Changing a nanobody against a Flavobacterium GNAT family protein

Our target is a GNAT family protein from Flavobacterium, possibly a single domain of it: YQGKGITSKLVSETLDFCFNTLKMNKVFICTSKINKASQQIALKHHFKQEGILRDEFKGGDGTLEDVVYFGLLKSEYYTHER

Our starting binder is a nanobody, numbered sequentially like the target: QVQLVESGGGLVQAGGSLRLSCAASGSISDIFLIGWYRQAPGKQRELVAVIIGTIKEIYADSVEGRSTISSDNAKNTVYLQLSSLKPEDTAVYYCNARMLIDGYISLDDNYWGQGTQVTVSS

The two are predicted to dock like this:
Amino acid sequence: YQGKGITSKLVSETLDFCFNTLKMNKVFICTSKINKASQQIALKHHFKQEGILRDEFKGGDGTLEDVVYFGLLKSEYYTHER
Amino acid sequence: QVQLVESGGGLVQAGGSLRLSCAASGSISDIFLIGWYRQAPGKQRELVAVIIGTIKEIYADSVEGRSTISSDNAKNTVYLQLSSLKPEDTAVYYCNARMLIDGYISLDDNYWGQGTQVTVSS
């Protein structure tokens, strides 16, 4: 499906929009615990993991999945500038 | 839930134009990001163009200057106008939406259309 570079670019553009256009103080993202690629992208963009909610999401095959939640503060975004 | 239905694909000669449509239905007020990806045979699916928050338009380098993404909120439809088409643009084009879930942007809670084929002949 998507490569890390393409998804990482979209995360970068989303953060720019949220912080620079919408003037948000914090951006929140989430992804399934089994989706390691998305978790790596969150960490590469300096998001901090804020929790894991168990059996939070019903996956495409009907199984329940844990969801990892990440946050990024405005101050953290501008410190790293990307 | 959100359903996405693409239309407007087809066969076109190089240098021609097409307008793709993506009609959205369901819980569309929670859509944060909507747009278009494409996948050519044997290649990974790649971004073409997206609208973030109904305002910010993002284009892949390969289609910049040759594409316009737009929306008609009254019809809950997102359009991709492709012009100056090249054989390299041949692909299945997919509409994609990403949602807010409890205020969080999901990286993997994606809604995809079934795709519409675009074929550009030389």
């Amino acid at each position: 499906y998507q490569g890390k570079g393409i998804t990482s670019k979209l995360v970068s553009e989303t953060l720019d929009f949220c912080f620079n256009t919408l003037k948000m103080n914090k951006v929140f993202i989430c992804t399934s615990k089994i989706n390691k690629a998305s978790q790596q992208i969150a960490l590469k963009h300096h998001f901090k993991q804020e929790g894991i909610l168990r059996d939070e999401f019903k996956g495409g095959d009907g199984t329940l999945e844990d969801v990892v939640y990440f946050g990024l503060l405005k101050s953290e975004y501008y410190t790293h500038e990307r | 839930q959100v359903q996405l239905v693409e239309s407007g694909g087809g066969l076109v000669q190089a240098g021609g134009s097409l307008r793709l449509s993506c009609a959205a239905s369901g819980s569309i007020s929670d859509i944060f990001l909507i747009g278009w990806y494409r996948q050519a045979p044997g290649k990974q699916r790649e971004l073409v163009a997206v609208i973030i928050g109904t305002i910010k338009e993002i284009y892949a380098d390969s289609v910049e200057g040759r594409s316009t993404i737009s929306s008609d909120n009254a019809k809950n439809t997102v359009y991709l106008q492709l012009s100056s088409l090249k054989p390299e643009d041949t692909a299945v084009y997919y509409c994609n939406a990403r949602m807010l879930i409890d205020g969080y942007i999901s990286l993997d809670d994606n809604y995809w259309g079934q795709g519409t084929q675009v074929t550009v002949s030389s």

All the structures and binding effects here are computed estimates, and none has been tested experimentally.

We begin by changing the binder's Phe32 to Tyr, Lys56 to Trp and Tyr104 to Phe. This complex is predicted to bind less tightly than the starting one. Originally, Phe32 in CDR1 rests against target Thr14, Phe17 and Cys18, Lys56 in CDR2 forms salt bridges with target Glu13 and Asp16, and Tyr104 in CDR3 lies across target Phe28, Ile29, Cys30 and Tyr69. Tryptophan cannot make those salt bridges, but the new pose is too uncertain to establish a cause. The starting design remains the current lead.

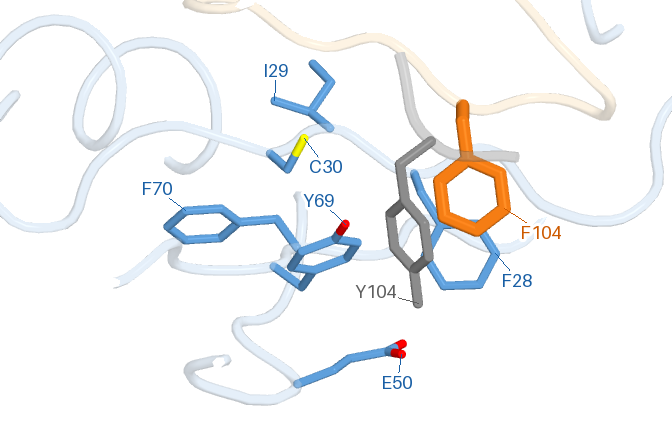
Tyr104 to Phe near target Phe28, Cys30 and Tyr69, with the old side chain gray, the new one orange and target residues blue. Each close-up shows one of several predicted models, with close polar atoms joined by dashes; the text follows the consensus of the predictions, so the two can differ.

Next we take Phe32 to Met and Lys56 to Tyr. With these changes, the complex is expected to form less readily. Again the model cannot place the binder reliably. Both designs so far remove a positive charge facing acidic target residues, although both also alter Phe32, so either position could be responsible.

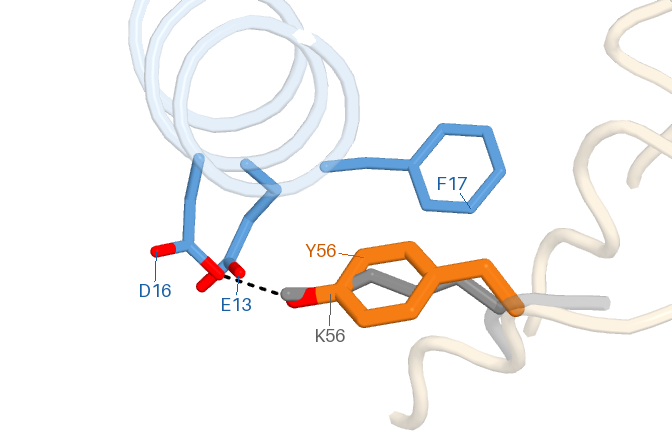
Lys56 to Tyr beside target Glu13, Asp16 and Phe17.

Now consider Gly53 to Asp with Tyr104 to Arg. Per the model, binding moves sharply upward. Glycine only grazes target Phe17, whereas aspartate has a side chain to set against the ring. Arginine's long stem keeps tyrosine's contacts with target Phe28, Cys30 and Tyr69. Nearby, binder Gly103 gains a backbone hydrogen bond to target Phe28, though binder Lys56 loses its salt bridge to target Asp16. We cannot divide the credit, and both changes enter the current lead.

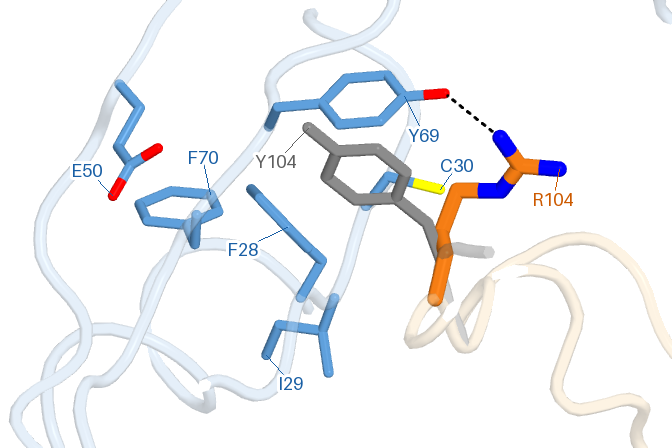
Tyr104 to Arg among target Phe28, Cys30, Glu50 and Tyr69.

To that we add Ile58 to Val, Ser106 to Asn and Asn110 to Gln. On this prediction, they make binding stronger. The smaller valine still meets target Glu13, asparagine turns a glancing contact with target Cys30 into proper packing, and glutamine reaches the backbone of target Lys4 with a new hydrogen bond. Binder Lys56 also recovers its salt bridge to target Asp16. Any of these may contribute, and we carry all three changes forward.

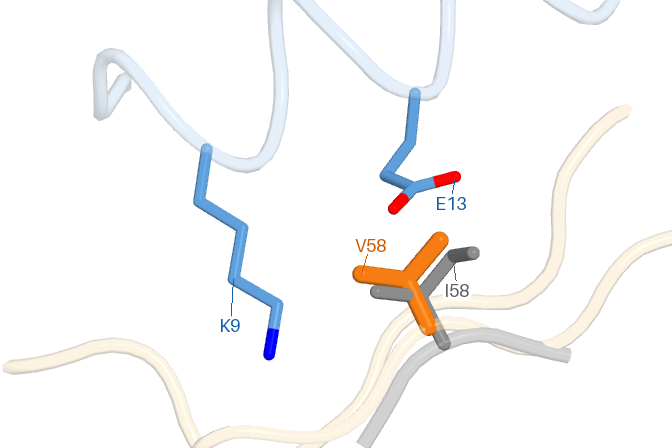
Ile58 to Val beside target Lys9 and Glu13.

Our next design has Leu33 to Ser, Val58 to His and Asp108 to Trp. The computed effect on binding is strongly unfavorable. Histidine adds a hydrogen bond to target Glu13, but serine gives up leucine's light touch on target Leu10 and Thr14. Asp108 had hydrogen bonds to target Thr31, Asn35 and the Ser32 backbone, and tryptophan replaces them with mere packing on target Gly3 and Thr31. Losing that polar network plausibly outweighs the gain.

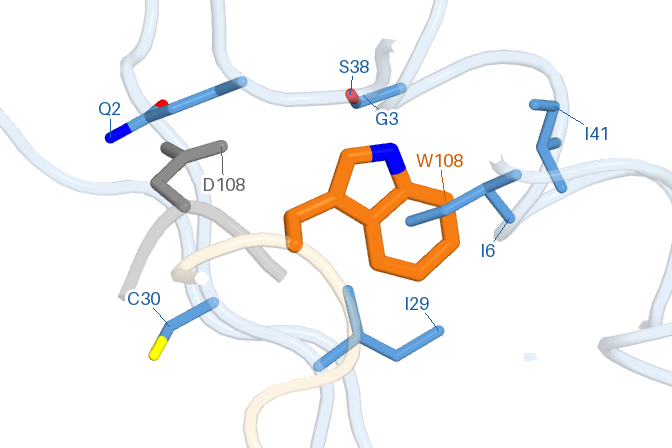
Asp108 to Trp near target Gly3, Ile6 and Ser38, with the old binder laid onto the new pose.

Then come Asp53 to Val, Lys56 to Arg and Leu107 to Phe. In the model, this variant engages the target far less strongly than the current lead. No dependable pose emerges, so contacts cannot explain the result. Arginine keeps the charge at 56, so that charge alone does not secure binding. Leu107 normally touches target Ser38 while its backbone bonds to target Cys30, and a bulky ring might disturb that fit.

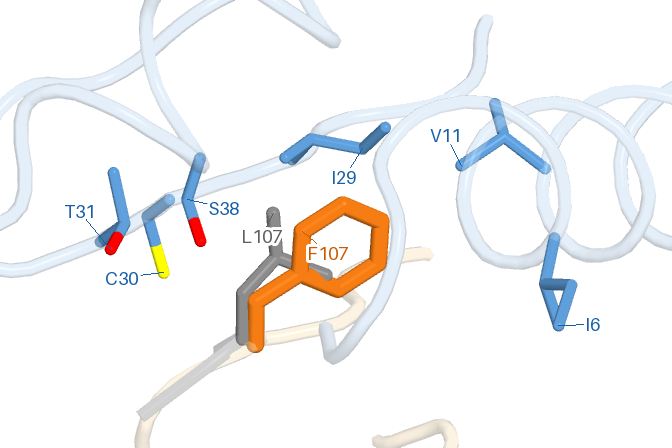
Leu107 to Phe among target Ile6, Ile29, Cys30 and Ser38.

What about Asp30 to Asn and Asp108 to Glu? The complex is predicted to bind about as tightly as the current lead. Binder position 30 has no lasting contact in either form. Glutamate preserves the hydrogen bonds to target Thr31, Ser32 and Asn35, suggesting that this site accepts a longer carboxylate. The current lead stays as it is.

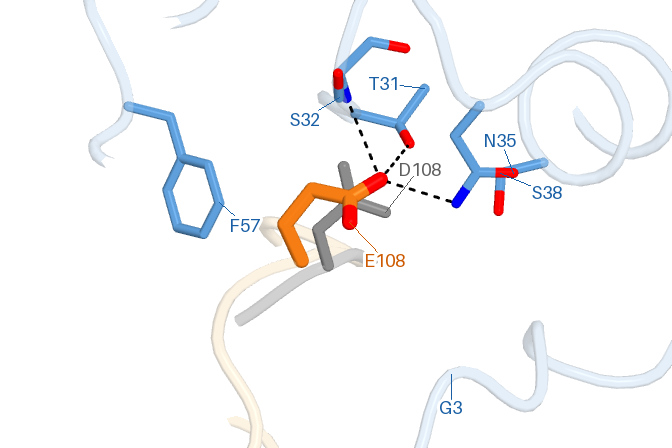
Asp108 to Glu beside target Thr31, Ser32, Asn35 and Phe57.

We turn to Leu33 to Gln and Arg98 to Phe. If the binder takes these changes, the complex should form much less readily, the model says. Glutamine gains a hydrogen bond to target Thr14, and phenylalanine touches target Ile6 just as arginine did. Binder Ile52 loses contact with target Glu13, but that hardly explains so large a drop. Burying a polar amide may carry a cost.

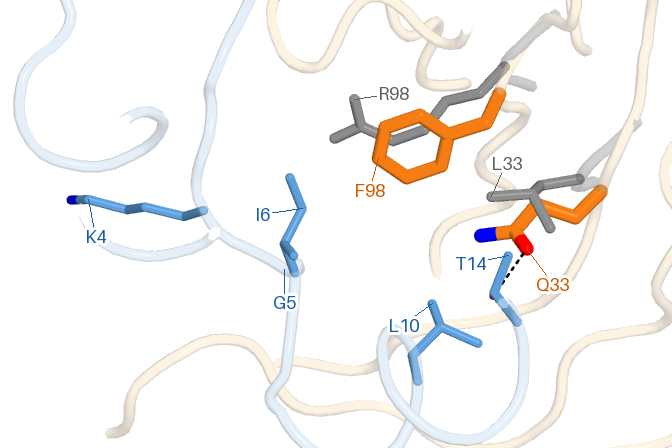
Leu33 to Gln and Arg98 to Phe near target Ile6, Leu10 and Thr14.

Next are Ile55 to Glu and Ile105 to Leu. Modeled binding moves neither up nor down to any clear degree. Glutamate leans on target Phe17 as isoleucine did. Position 105 bonds to target Phe28 and Cys30 through its backbone, which leucine supplies equally well. We keep neither change.

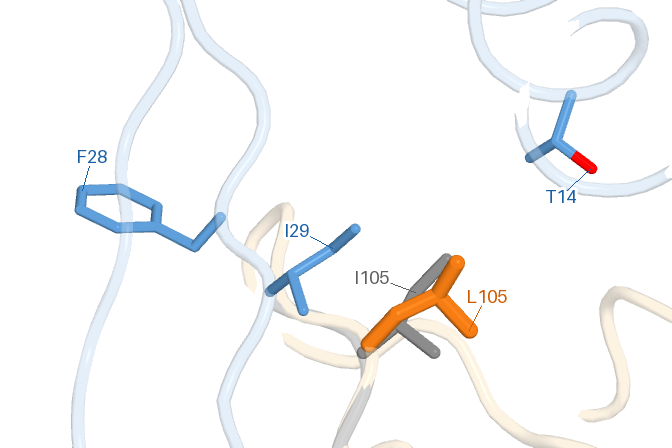
Ile105 to Leu near target Thr14, Phe28 and Ile29.

Now we change Arg98 to Gly and Arg104 to Glu. On this prediction, binding becomes much weaker. Glycine abandons target Ile6 and may loosen the base of CDR3. Glutamate keeps the packing at 104 and hydrogen-bonds to target Tyr69, yet it reverses the charge. Either change could account for the loss.

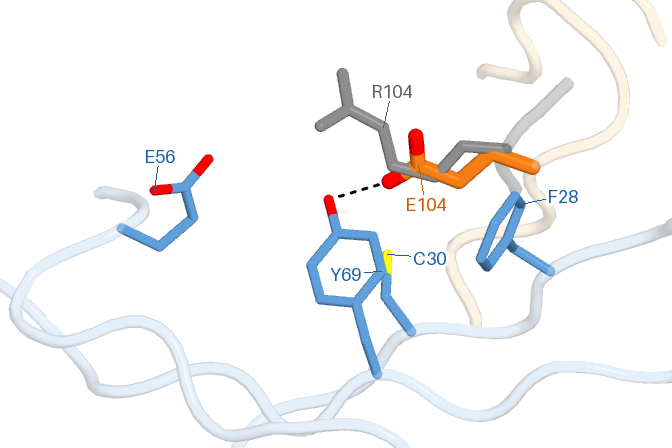
Arg104 to Glu among target Phe28, Cys30, Glu56 and Tyr69.

Another design pairs Arg98 to Ser with Leu107 to Arg. Its estimated effect on binding is highly unfavorable. Serine also falls short of target Ile6. Arg107 lies against target Cys30 and Thr31, but lacks leucine's backbone bond to Cys30, so pairing with the target strand seems to suffer. Since Phe98 kept the Ile6 contact and also fared badly, Arg98 may offer more than packing, though it is never changed alone.

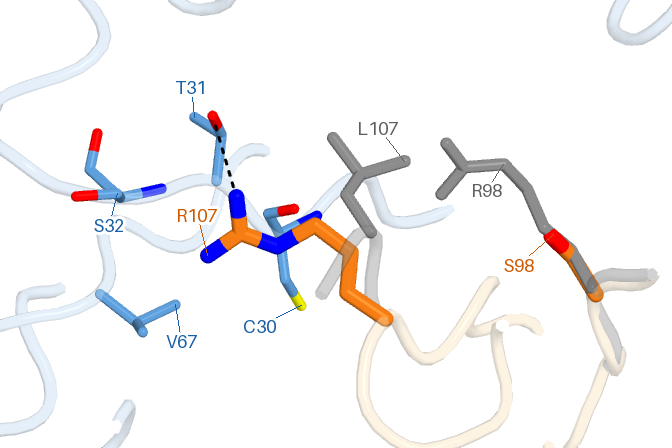
Leu107 to Arg and Arg98 to Ser, with target Cys30, Thr31 and Ser32 drawn and the old binder laid onto the new pose.

Here we have Leu100 to Met and Gly103 to Ala. This variant is predicted to engage the target more strongly than the current lead. Leucine had no consistent partner, while flexible methionine reaches target Met24. Alanine keeps the backbone bond to target Phe28 and may steady the loop. Although binder Asp108 slips off target Phe57, the pair wins out, and this becomes the current lead.

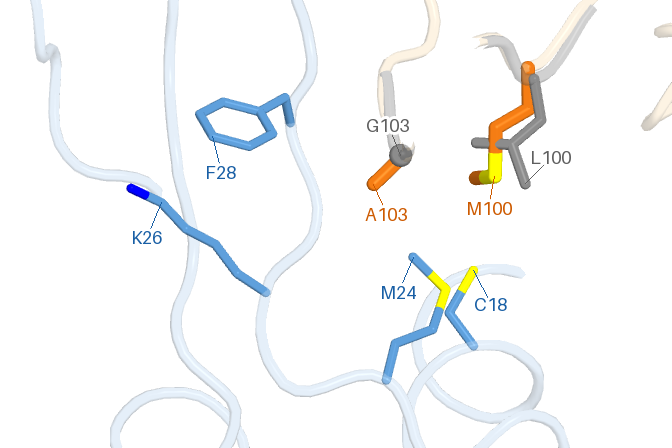
Gly103 to Ala and Leu100 to Met near target Cys18, Met24 and Phe28.

From there we try Asp53 to Thr, Arg104 to Thr and Asn106 to Ser. The modeled complex binds far less tightly. Both threonines keep their packing partners, but position 104 loses its charge and the hydrogen bond that arginine now makes to target Tyr69. Serine again only brushes target Cys30. Binder Lys56 and Val58 also lose contacts on the target helix, so the damage may be spread out.

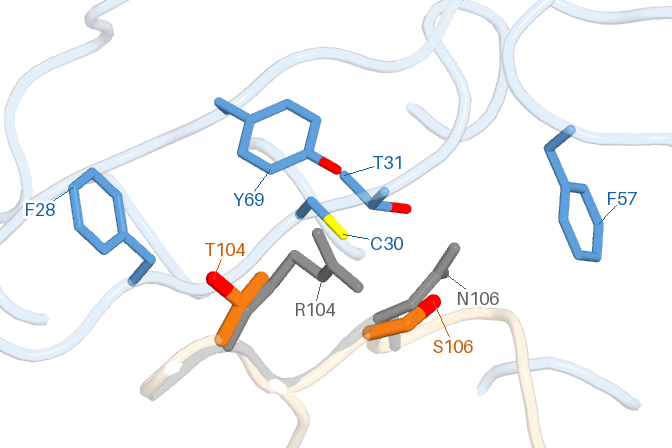
Arg104 to Thr and Asn106 to Ser near target Phe28, Cys30 and Tyr69.

Next we combine Asp53 to Asn and Asp108 to Met. The complex is expected to form far less readily. Asparagine still meets target Phe17, though without a charge. Methionine spreads over target Thr31, Ser32, Phe57 and Val67 and removes a like-charge approach to target Glu65, but forfeits aspartate's hydrogen bonds. As with tryptophan, packing seems a poor substitute, although position 53 may share the blame.

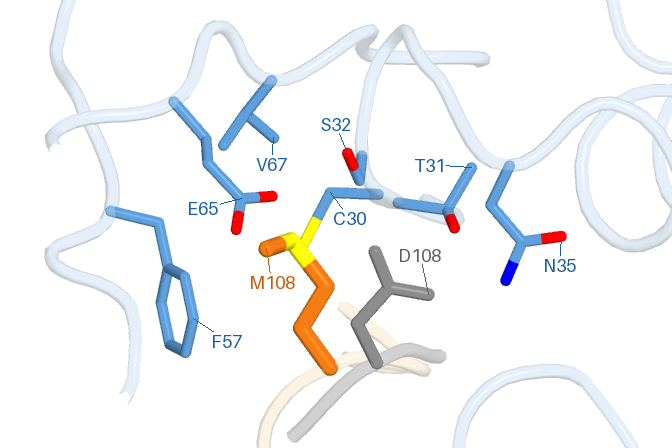
Asp108 to Met among target Thr31, Asn35, Phe57 and Val67.

We now bring together Ile55 to Glu and Asp108 to Glu. Per the model, binding stays about level. Glu55 holds on to target Phe17, and Glu108 retains the hydrogen bonds to target Thr31, Ser32 and Asn35. Both echo their earlier behavior, and the current lead stands.

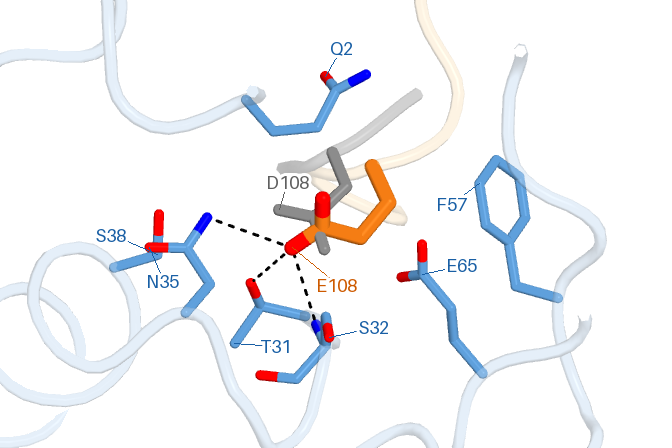
Asp108 to Glu near target Thr31, Ser32, Asn35 and Glu65.

Then we take Phe32 to Trp, Ile55 to Phe and Tyr59 to His. On this prediction, they make binding much weaker. Tryptophan hydrogen-bonds to target Thr14 but leaves the hydrophobic patch of target Phe17, Cys18 and Leu22. Phe55 still touches target Phe17. Target Lys9 loses both its hydrogen bond with the backbone of binder position 59 and its salt bridge to binder Asp61. Together, the changes appear to unseat the binder along this helix.

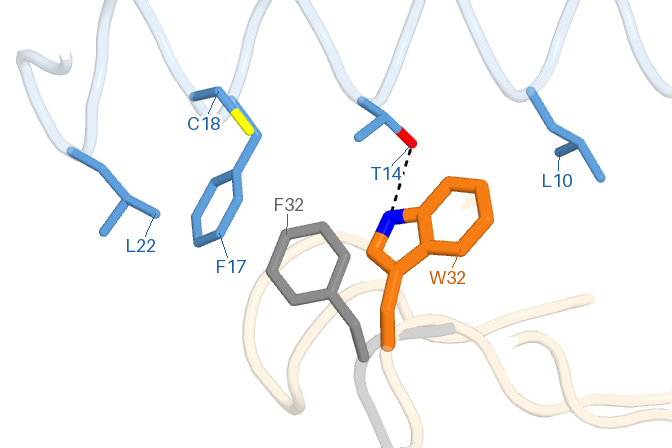
Phe32 to Trp beside target Thr14, Phe17, Cys18 and Leu22.

The best design overall therefore carries Gly53 to Asp, Ile58 to Val, Leu100 to Met, Gly103 to Ala, Tyr104 to Arg, Ser106 to Asn and Asn110 to Gln. It is predicted to bind far better than the start, with a confidently modeled interface, although Gln110 no longer shows its hydrogen bond.

Here is its sequence: QVQLVESGGGLVQAGGSLRLSCAASGSISDIFLIGWYRQAPGKQRELVAVIIDTIKEVYADSVEGRSTISSDNAKNTVYLQLSSLKPEDTAVYYCNARMMIDARINLDDQYWGQGTQVTVSS

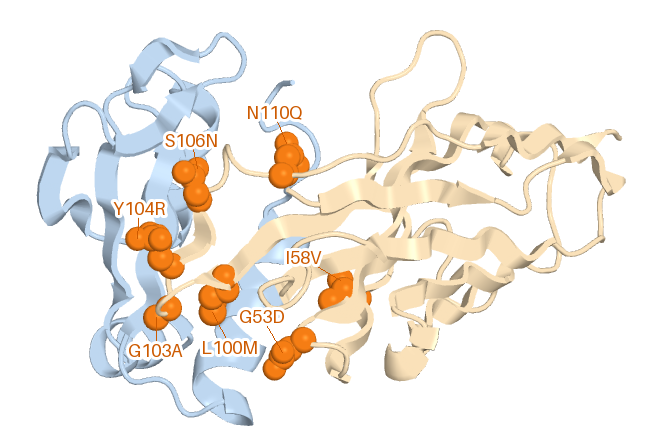
The whole final complex, with the target pale blue, the binder pale orange and side chains that differ from the start as orange spheres.

So what does this target want? Along its helix, the predictions favor binder Phe32 on the hydrophobic patch, Ile52 and Asp53 against target Phe17, Lys56 facing target Glu13 and Asp16, and a compact Val58. Binder Tyr59 and Asp61 hold target Lys9. Along its strand, they favor CDR3 backbone bonds from positions 103, 105 and 107 to target Phe28 and Cys30, with a long, positive Arg104, Asn106 and an aliphatic Leu107. They also favor Arg98 by target Ile6, Met100 reaching target Met24, and a carboxylate at 108 for target Thr31, Ser32 and Asn35. Binder positions 30, 55 and 105 tolerate the substitutions seen in the level designs.

The predictions argue against larger rings at binder positions 32 and 107, polar residues at 33, hydrophobic ones at 108, and removing the charges at 53, 56, 98 or 104. Because every design combines changes, these preferences remain inferences about individual positions.